# Mutating a minibinder against CA_C2825

The target was the UPF0178 protein CA_C2825 from Clostridium acetobutylicum.

Target sequence: MKIYVDADACPVVSIVERVAQEMKIPVTLLCDTNHILNSTYSDIKIIGAGADAVDFALINLCHRGDVVVTQDYGVAAMALGKGAYAIHQSGKLYENDNIDRMLMERHIAKKARRASSKNHMKGPRKRTSEDDERFEAAFRRLIMRGKV

Starting minibinder: MDLKLAYKLTLEMAREPDDQKFKEQSEAFIKMIREEIEKASPEEQKEMYDGLMDVFKEVEKEVGFDSDLLMITIYRLFKLF

Folding the sequences together gives this model.
């Protein structure tokens, strides 16, 4: 098992690294050329813009049984297609039985938004300690399932 | 498998604004790939998989992947292998 993180604007990198280090699981952080990450534990892979976008670089690296941390439903869908596990920074697991519906719902919502500008600022709220605890608990459970 | 055709069909889907036309294109493309997989050896299937990955990279490079419907199509294609 290896862990791959889409590290651009990812608020849970420190949680992922701490848990992975405790469990002796390798971590690779992927970011574009506009970000510089520092880590004493994780491998850092800087991805050039365009041809080798972080999304496809991450999917090329991950294999069956690996774990992908991402907020991008498209990346998550491709990871699930390869037999990897995928988790959102909120602690929500992406599943084969829900990913098609989630992408379709997002598509329909985008079309509805074009017809009406009633997006009530429902983007991510400011993170709290409860958000971090929820992610950590879900992430630990996911890793324990994958290791067994 | 005809990678030039796969590229053209993927590009057409990436540029298709009409959901019904997209659905028809997606279903036809998935059917074509499934039928080729059924005739292919494990080694040929690996070559098909790698070729499709290259096609998707090239289309993303040219126009980007800002389509949730295309992501669903790609997900379903990977599940065939």
């Amino acid at each position: 098992m290896k862990i791959y993180v889409d590290a651009d604007a990812c608020p849970v990198v420190s949680i992922v690294e701490r848990v992975a280090q405790e469990m002796k699981i390798p971590v690779t952080l992927l970011c574009d050329t506009n970000h510089i990450l520092n880590s004493t534990y994780s491998d850092i892979k800087i991805i050039g813009a365009g041809a080798d976008a972080v999304d496809f670089a991450l999917i090329n690296l991950c294999h069956r049984g690996d774990v992908v941390v991402t907020q991008d439903y498209g990346v998550a869908a491709m990871a699930l297609g390869k037999g990897a596990y995928a988790i959102h920074q909120s602690g929500k697991l992406y599943e084969n039985d829900n990913i098609d519906r989630m992408l379709m719902e997002r598509h329909i919502a985008k079309k509805a938004r074009r017809a009406s500008s009633k997006n009530h600022m429902k983007g991510p709220r400011k993170r709290t300690s409860e958000d971090d605890e929820r992610f950590e608990a879900a992430f630990r459970r996911l890793i324990m399932r994958g290791k067994v | 498998m005809d990678l030039k055709l796969a590229y053209k069909l993927t590009l057409e889907m990436a540029r298709e604004p009409d959901d019904q036309k997209f659905k028809e294109q997606s279903e036809a493309f998935i059917k074509m790939i499934r039928e080729e997989i059924e005739k292919a050896s494990p080694e040929e299937q690996k070559e098909m998989y790698d070729g499709l990955m290259d096609v998707f990279k090239e289309v993303e490079k040219e126009v980007g992947f800002d389509s949730d419907l295309l992501m669903i199509t790609i997900y379903r294609l990977f599940k065939l292998f």

Every structure and outcome described here was computed, and no affinity was measured.

## 1. K79->T

Replacing the binder's K79 with threonine was predicted to weaken binding, so the starting sequence remained the working design. This lysine in helix 4 had rested against target G81. A short, branched threonine may have suited the helix less well, but the variant could not be placed reliably on the target.

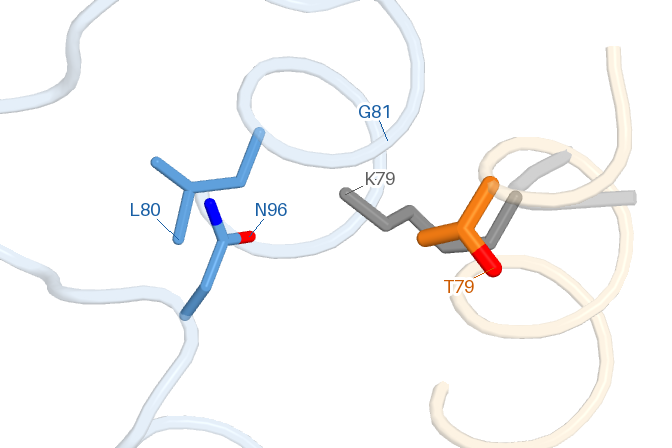
K79->T near target L80, G81 and N96, with the old side chain in gray, the new one in orange and target residues in blue. Only one of the repeated predictions is pictured each time, with dashes for its possible hydrogen bonds; the text goes by what most predictions agree on, which may be fewer bonds.

## 2. D19->Q, F56->V, M71->S

Computed binding went down sharply with these three mutations, which were discarded. Binder D19 had formed a salt bridge with target K111 and a hydrogen bond to H107. Binder F56 had met the target's own F56, and M71 had touched target G74 and L103. Removing a charge and shrinking two hydrophobic side chains could all have hurt, but the new pose was uncertain.

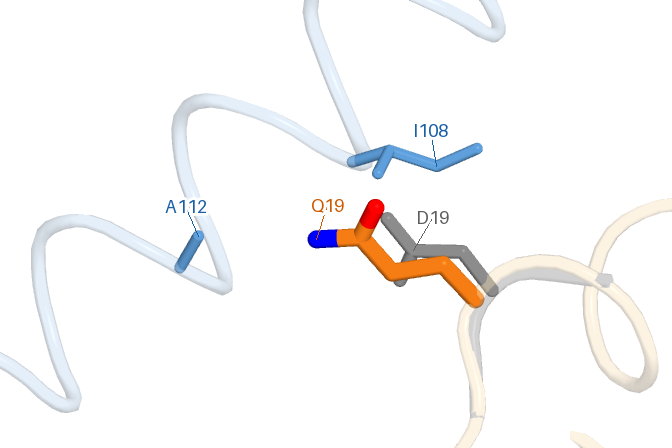
D19->Q near target I108 and A112, with the old binder superimposed on the new pose.

## 3. K57->Q, I74->L, Y75->S

This combination was predicted to impair binding slightly and was not kept. Binder Q57 and L74 preserved contacts with target F56 and M78, respectively. Y75 had covered target A77, L80, G81 and I99 and hydrogen-bonded to N96, whereas serine reached only A77, bonding to its backbone. The missing ring was a plausible cause, although this variant did not isolate it.

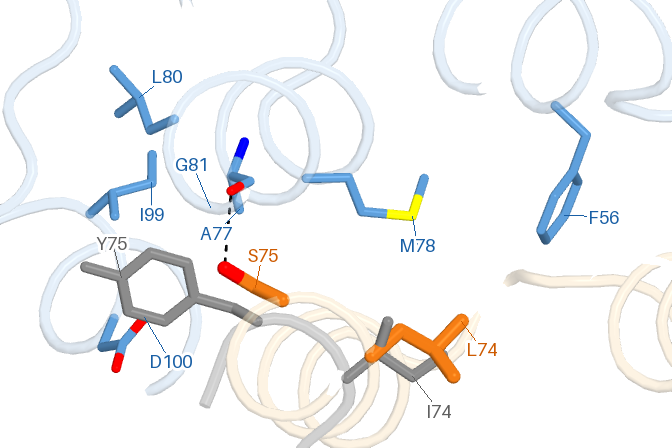
Y75->S and I74->L with target F56, A77, M78, L80, G81 and I99.

## 4. F78->L

The modelled interaction got stronger with leucine at binder position 78, and this variant became the working design. Both side chains lay against target G81. Elsewhere, binder M53 shifted from target F56 to I59, and binder M71 left target G74. Glycine leaves the target's backbone exposed, and leucine may have fitted there more easily than a rigid ring.

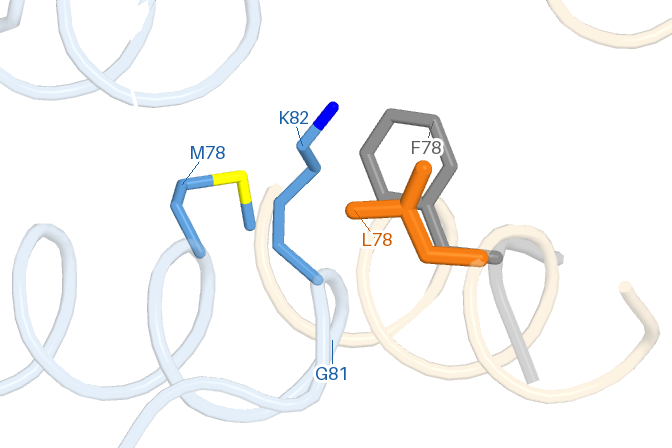
F78->L beside target M78, G81 and K82.

## 5. T10->V, M71->H, R76->Y

Together, these mutations were predicted to improve binding, and all were carried forward. Binder M71 had been touching target F56; histidine instead hydrogen-bonded to target D55 and nestled against G74, M78 and L103. Its polar ring seemed suited to an acid beside a hydrophobic patch.

At binder position 76, tyrosine exchanged a salt bridge with target D100 for a hydrogen bond and packing. Position 10 made no lasting contact, while binder Y49 newly reached target I59. No single mutation could be given the credit.

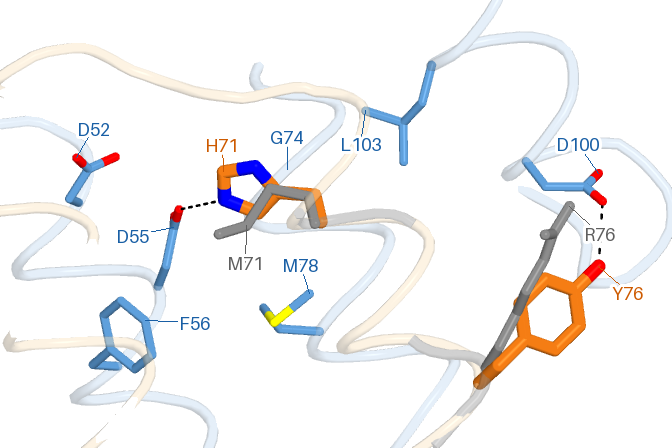
M71->H and R76->Y among target D55, F56, G74, M78, D100 and L103.

## 6. Y75->S

On its own, Y75->S lowered computed binding and was rejected. Serine again bonded to the backbone of target A77 but gave up L80, G81, I99 and the hydrogen bonds to N96. This suggested that one small polar contact could not replace the ring's broad coverage.

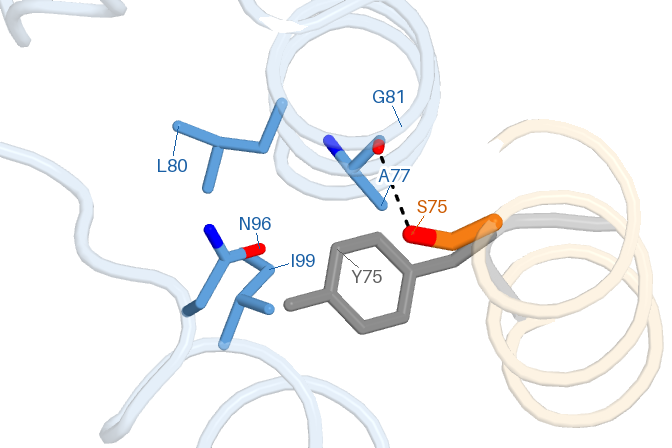
Y75->S facing target A77, L80, G81, N96 and I99.

## 7. Y49->L

Leucine at position 49, in binder helix 3, was predicted to strengthen binding and joined the working design. Tyrosine had leaned on target I59 and hydrogen-bonded to its backbone, while leucine only grazed target K82. These contacts did not explain the gain, though accommodating tyrosine may have cost more than its hydrogen bond returned.

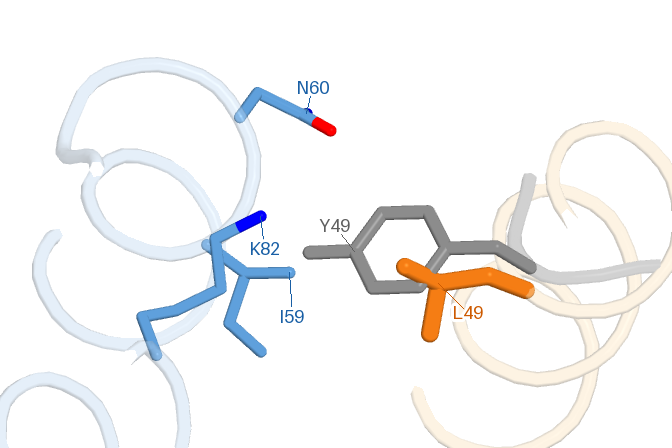
Y49->L near target I59, N60 and K82.

## 8. E60->Q

Computed binding held about steady with E60->Q, so the working design kept its glutamate. That helix 3 residue had touched target F56 while sitting near the like-charged target D52. Glutamine hydrogen-bonded to D52 but left F56, so relief from repulsion may have been offset by lost packing.

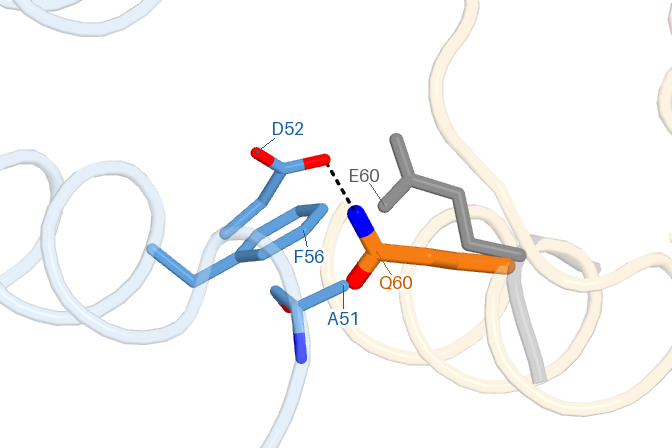
E60->Q beside target A51, D52 and F56.

## 9. I37->V, E38->K, E60->Q

These mutations left the modelled interaction essentially unchanged and were not adopted. Positions 37 and 38, in binder helix 2, had no stable target contacts before or after. Q60 again bonded to target D52, and binder D66 and S67 gained hydrogen bonds to target H107 and D52, respectively, with no evident net benefit.

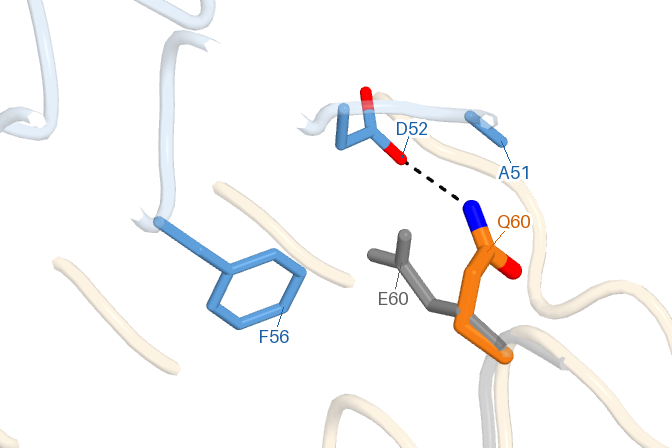
E60->Q with target A51, D52 and F56.

## 10. Y75->F

Removing the hydroxyl of binder Y75 was predicted to leave binding about the same, and tyrosine stayed. Phenylalanine lost the hydrogen bonds to target N96 yet still covered A77, L80, G81 and I99. Set beside the serine result, this pointed to the ring as the important part.

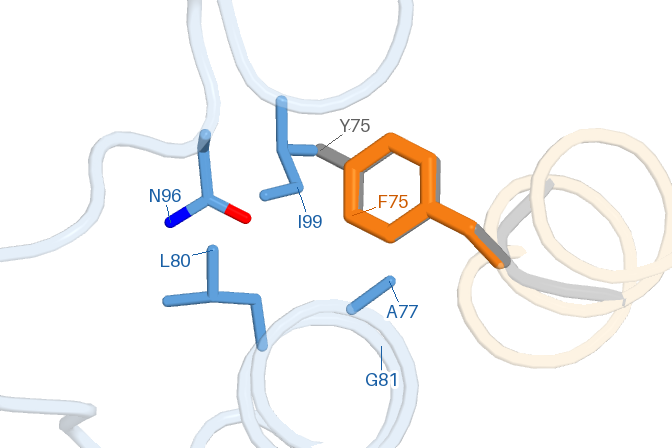
Y75->F against target A77, L80, G81, N96 and I99.

## 11. I74->V

Shortening binder I74 to valine made little difference to computed binding and was not retained. Valine kept the contact with target M78 and lost the one with target F56, so isoleucine's extra carbon appeared dispensable.

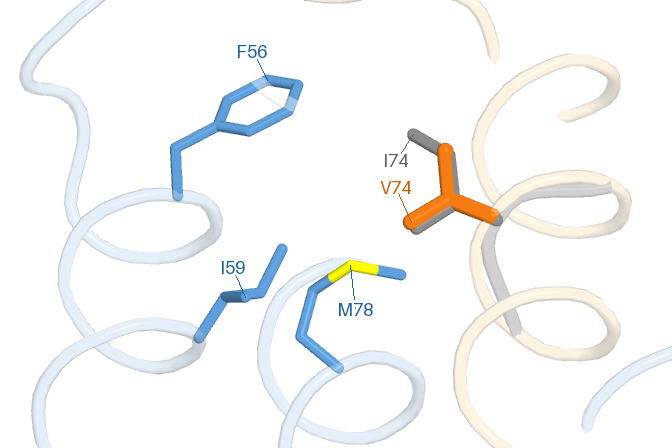
I74->V near target F56, I59 and M78.

## 12. M48->I, L49->Y, E60->Q

The modelled interaction got weaker with this set, and it was dropped. Binder position 48 had no consistent target partner, and Q60 stayed against target F56. The restored Y49 hydrogen-bonded to target K82 and the I59 backbone. It was nevertheless the likeliest cause, since leucine had outperformed it earlier and E60->Q alone had been neutral.

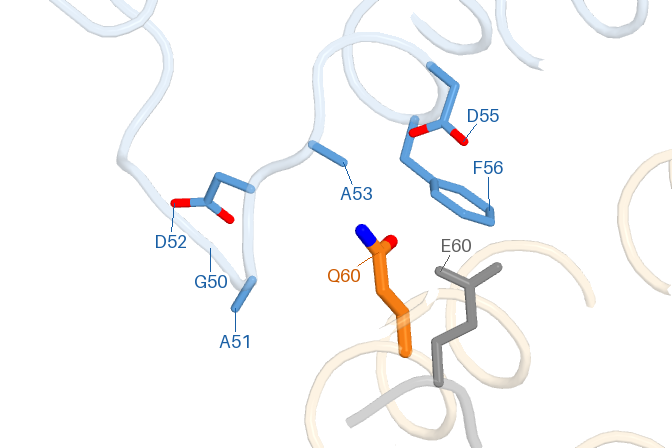
E60->Q among target G50, A51, D52, A53, D55 and F56.

## 13. R34->K, E60->Q, S67->N

These three mutations were predicted to impair binding, leaving the working design as it was. Binder positions 34 and 67 made no persistent target contact, and Q60 still touched target F56. Elsewhere, binder D68 lost its packing against target H107, as did binder H71 against target M78. Helix 4 may have been disturbed indirectly, though by which mutation was unclear.

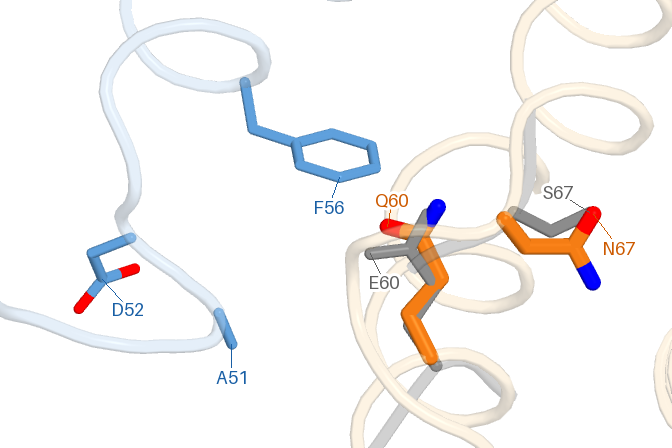
E60->Q and S67->N near target A51, D52 and F56.

## 14. E60->F

With phenylalanine at binder position 60, computed binding barely moved, and the mutation was set aside. The ring lay against target D52 and F56 and removed a like-charge pairing. Acidic, neutral polar and aromatic side chains had thus performed similarly here, suggesting a tolerant position.

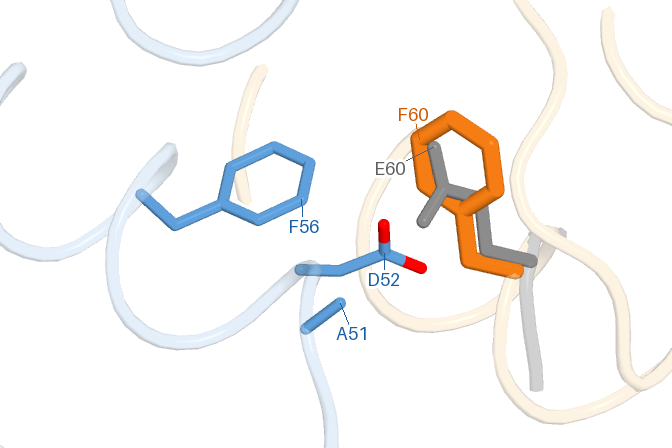
E60->F beside target A51, D52 and F56.

## 15. E12->K, Y75->F, L78->F

This variant was predicted to weaken binding greatly and was rejected. Binder position 12 had no regular target contact, and F75 kept its packing while losing the bonds to target N96. Binder L78 had by now been touching target I59, M78, G81 and K82; phenylalanine kept only I59 and M78. The contact between binder F56 and target F56 also vanished. The earlier single mutations made L78->F the leading suspect, although the others could have added to the loss.

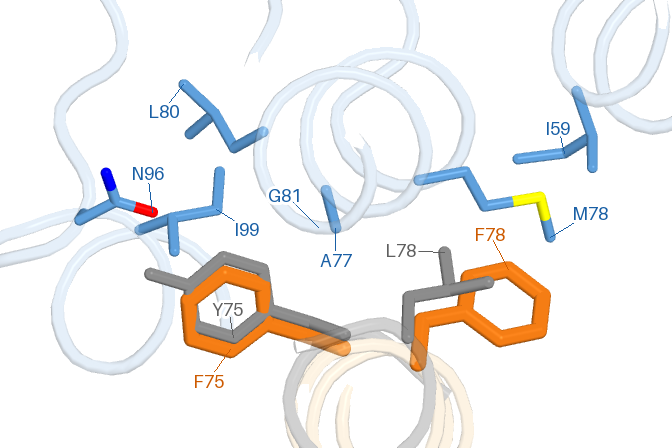
Y75->F and L78->F with target I59, A77, M78, L80, G81, N96 and I99.

## 16. Y75->M

Computed binding fell steeply with methionine at binder position 75, so tyrosine remained. Methionine reached target A77 and I99 but not L80, G81 or N96, and binder D68 lost contacts with target R106 and H107. A flexible hydrophobic chain apparently could not stand in for a flat ring. Lost coverage alone did not explain why the penalty exceeded serine's, but the disruption around D68 may have contributed.

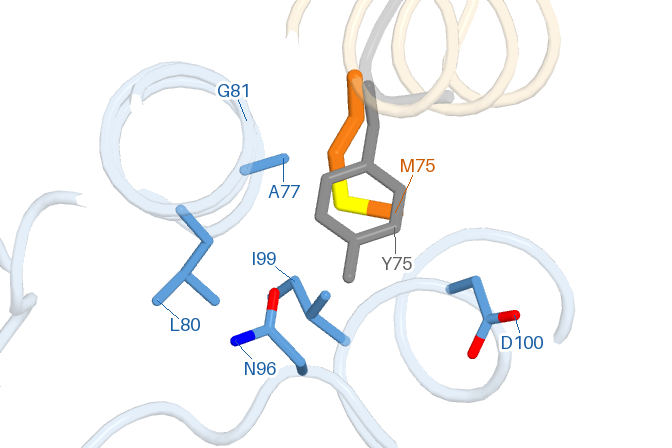
Y75->M facing target A77, L80, G81, N96, I99 and D100.

## The resulting design and its lessons

The best design overall was variant 7, which carried T10->V, Y49->L, M71->H, R76->Y and F78->L. It was predicted to bind far better than the start, with a confidently modelled interface.

Final sequence: MDLKLAYKLVLEMAREPDDQKFKEQSEAFIKMIREEIEKASPEEQKEMLDGLMDVFKEVEKEVGFDSDLLHITIYYLLKLF

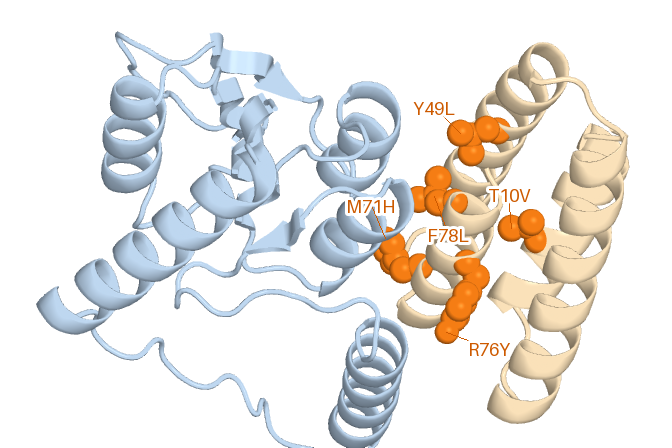
The whole final complex, with the target in pale blue, the binder in pale orange and side chains that differ from the start as orange spheres.

The predictions favored an interface carried mainly by binder helix 4. The clearest preferences there were an aromatic ring at 75, spanning target A77, L80, G81 and I99, and leucine over phenylalanine at 78. Binder H71 and Y76, hydrogen-bonded to target D55 and D100, were favored as a group with V10. In helix 3, leucine was preferred to tyrosine at 49.

The model also retained salt bridges from binder D19 to target K111 and from binder D68 to target R106 and K110. Binder L69 and I72 supplied hydrophobic packing around target M104, and binder F56 met target F56. None of these residues was tested alone.

Binder position 60 tolerated varied chemistry, and 74 accepted valine. The predictions argued against serine or methionine at 75, threonine at 79, and removing the charge at 19 while shrinking 56 and 71. Across the variants, side-chain shape appeared to be a better guide to computed binding than added hydrogen bonds.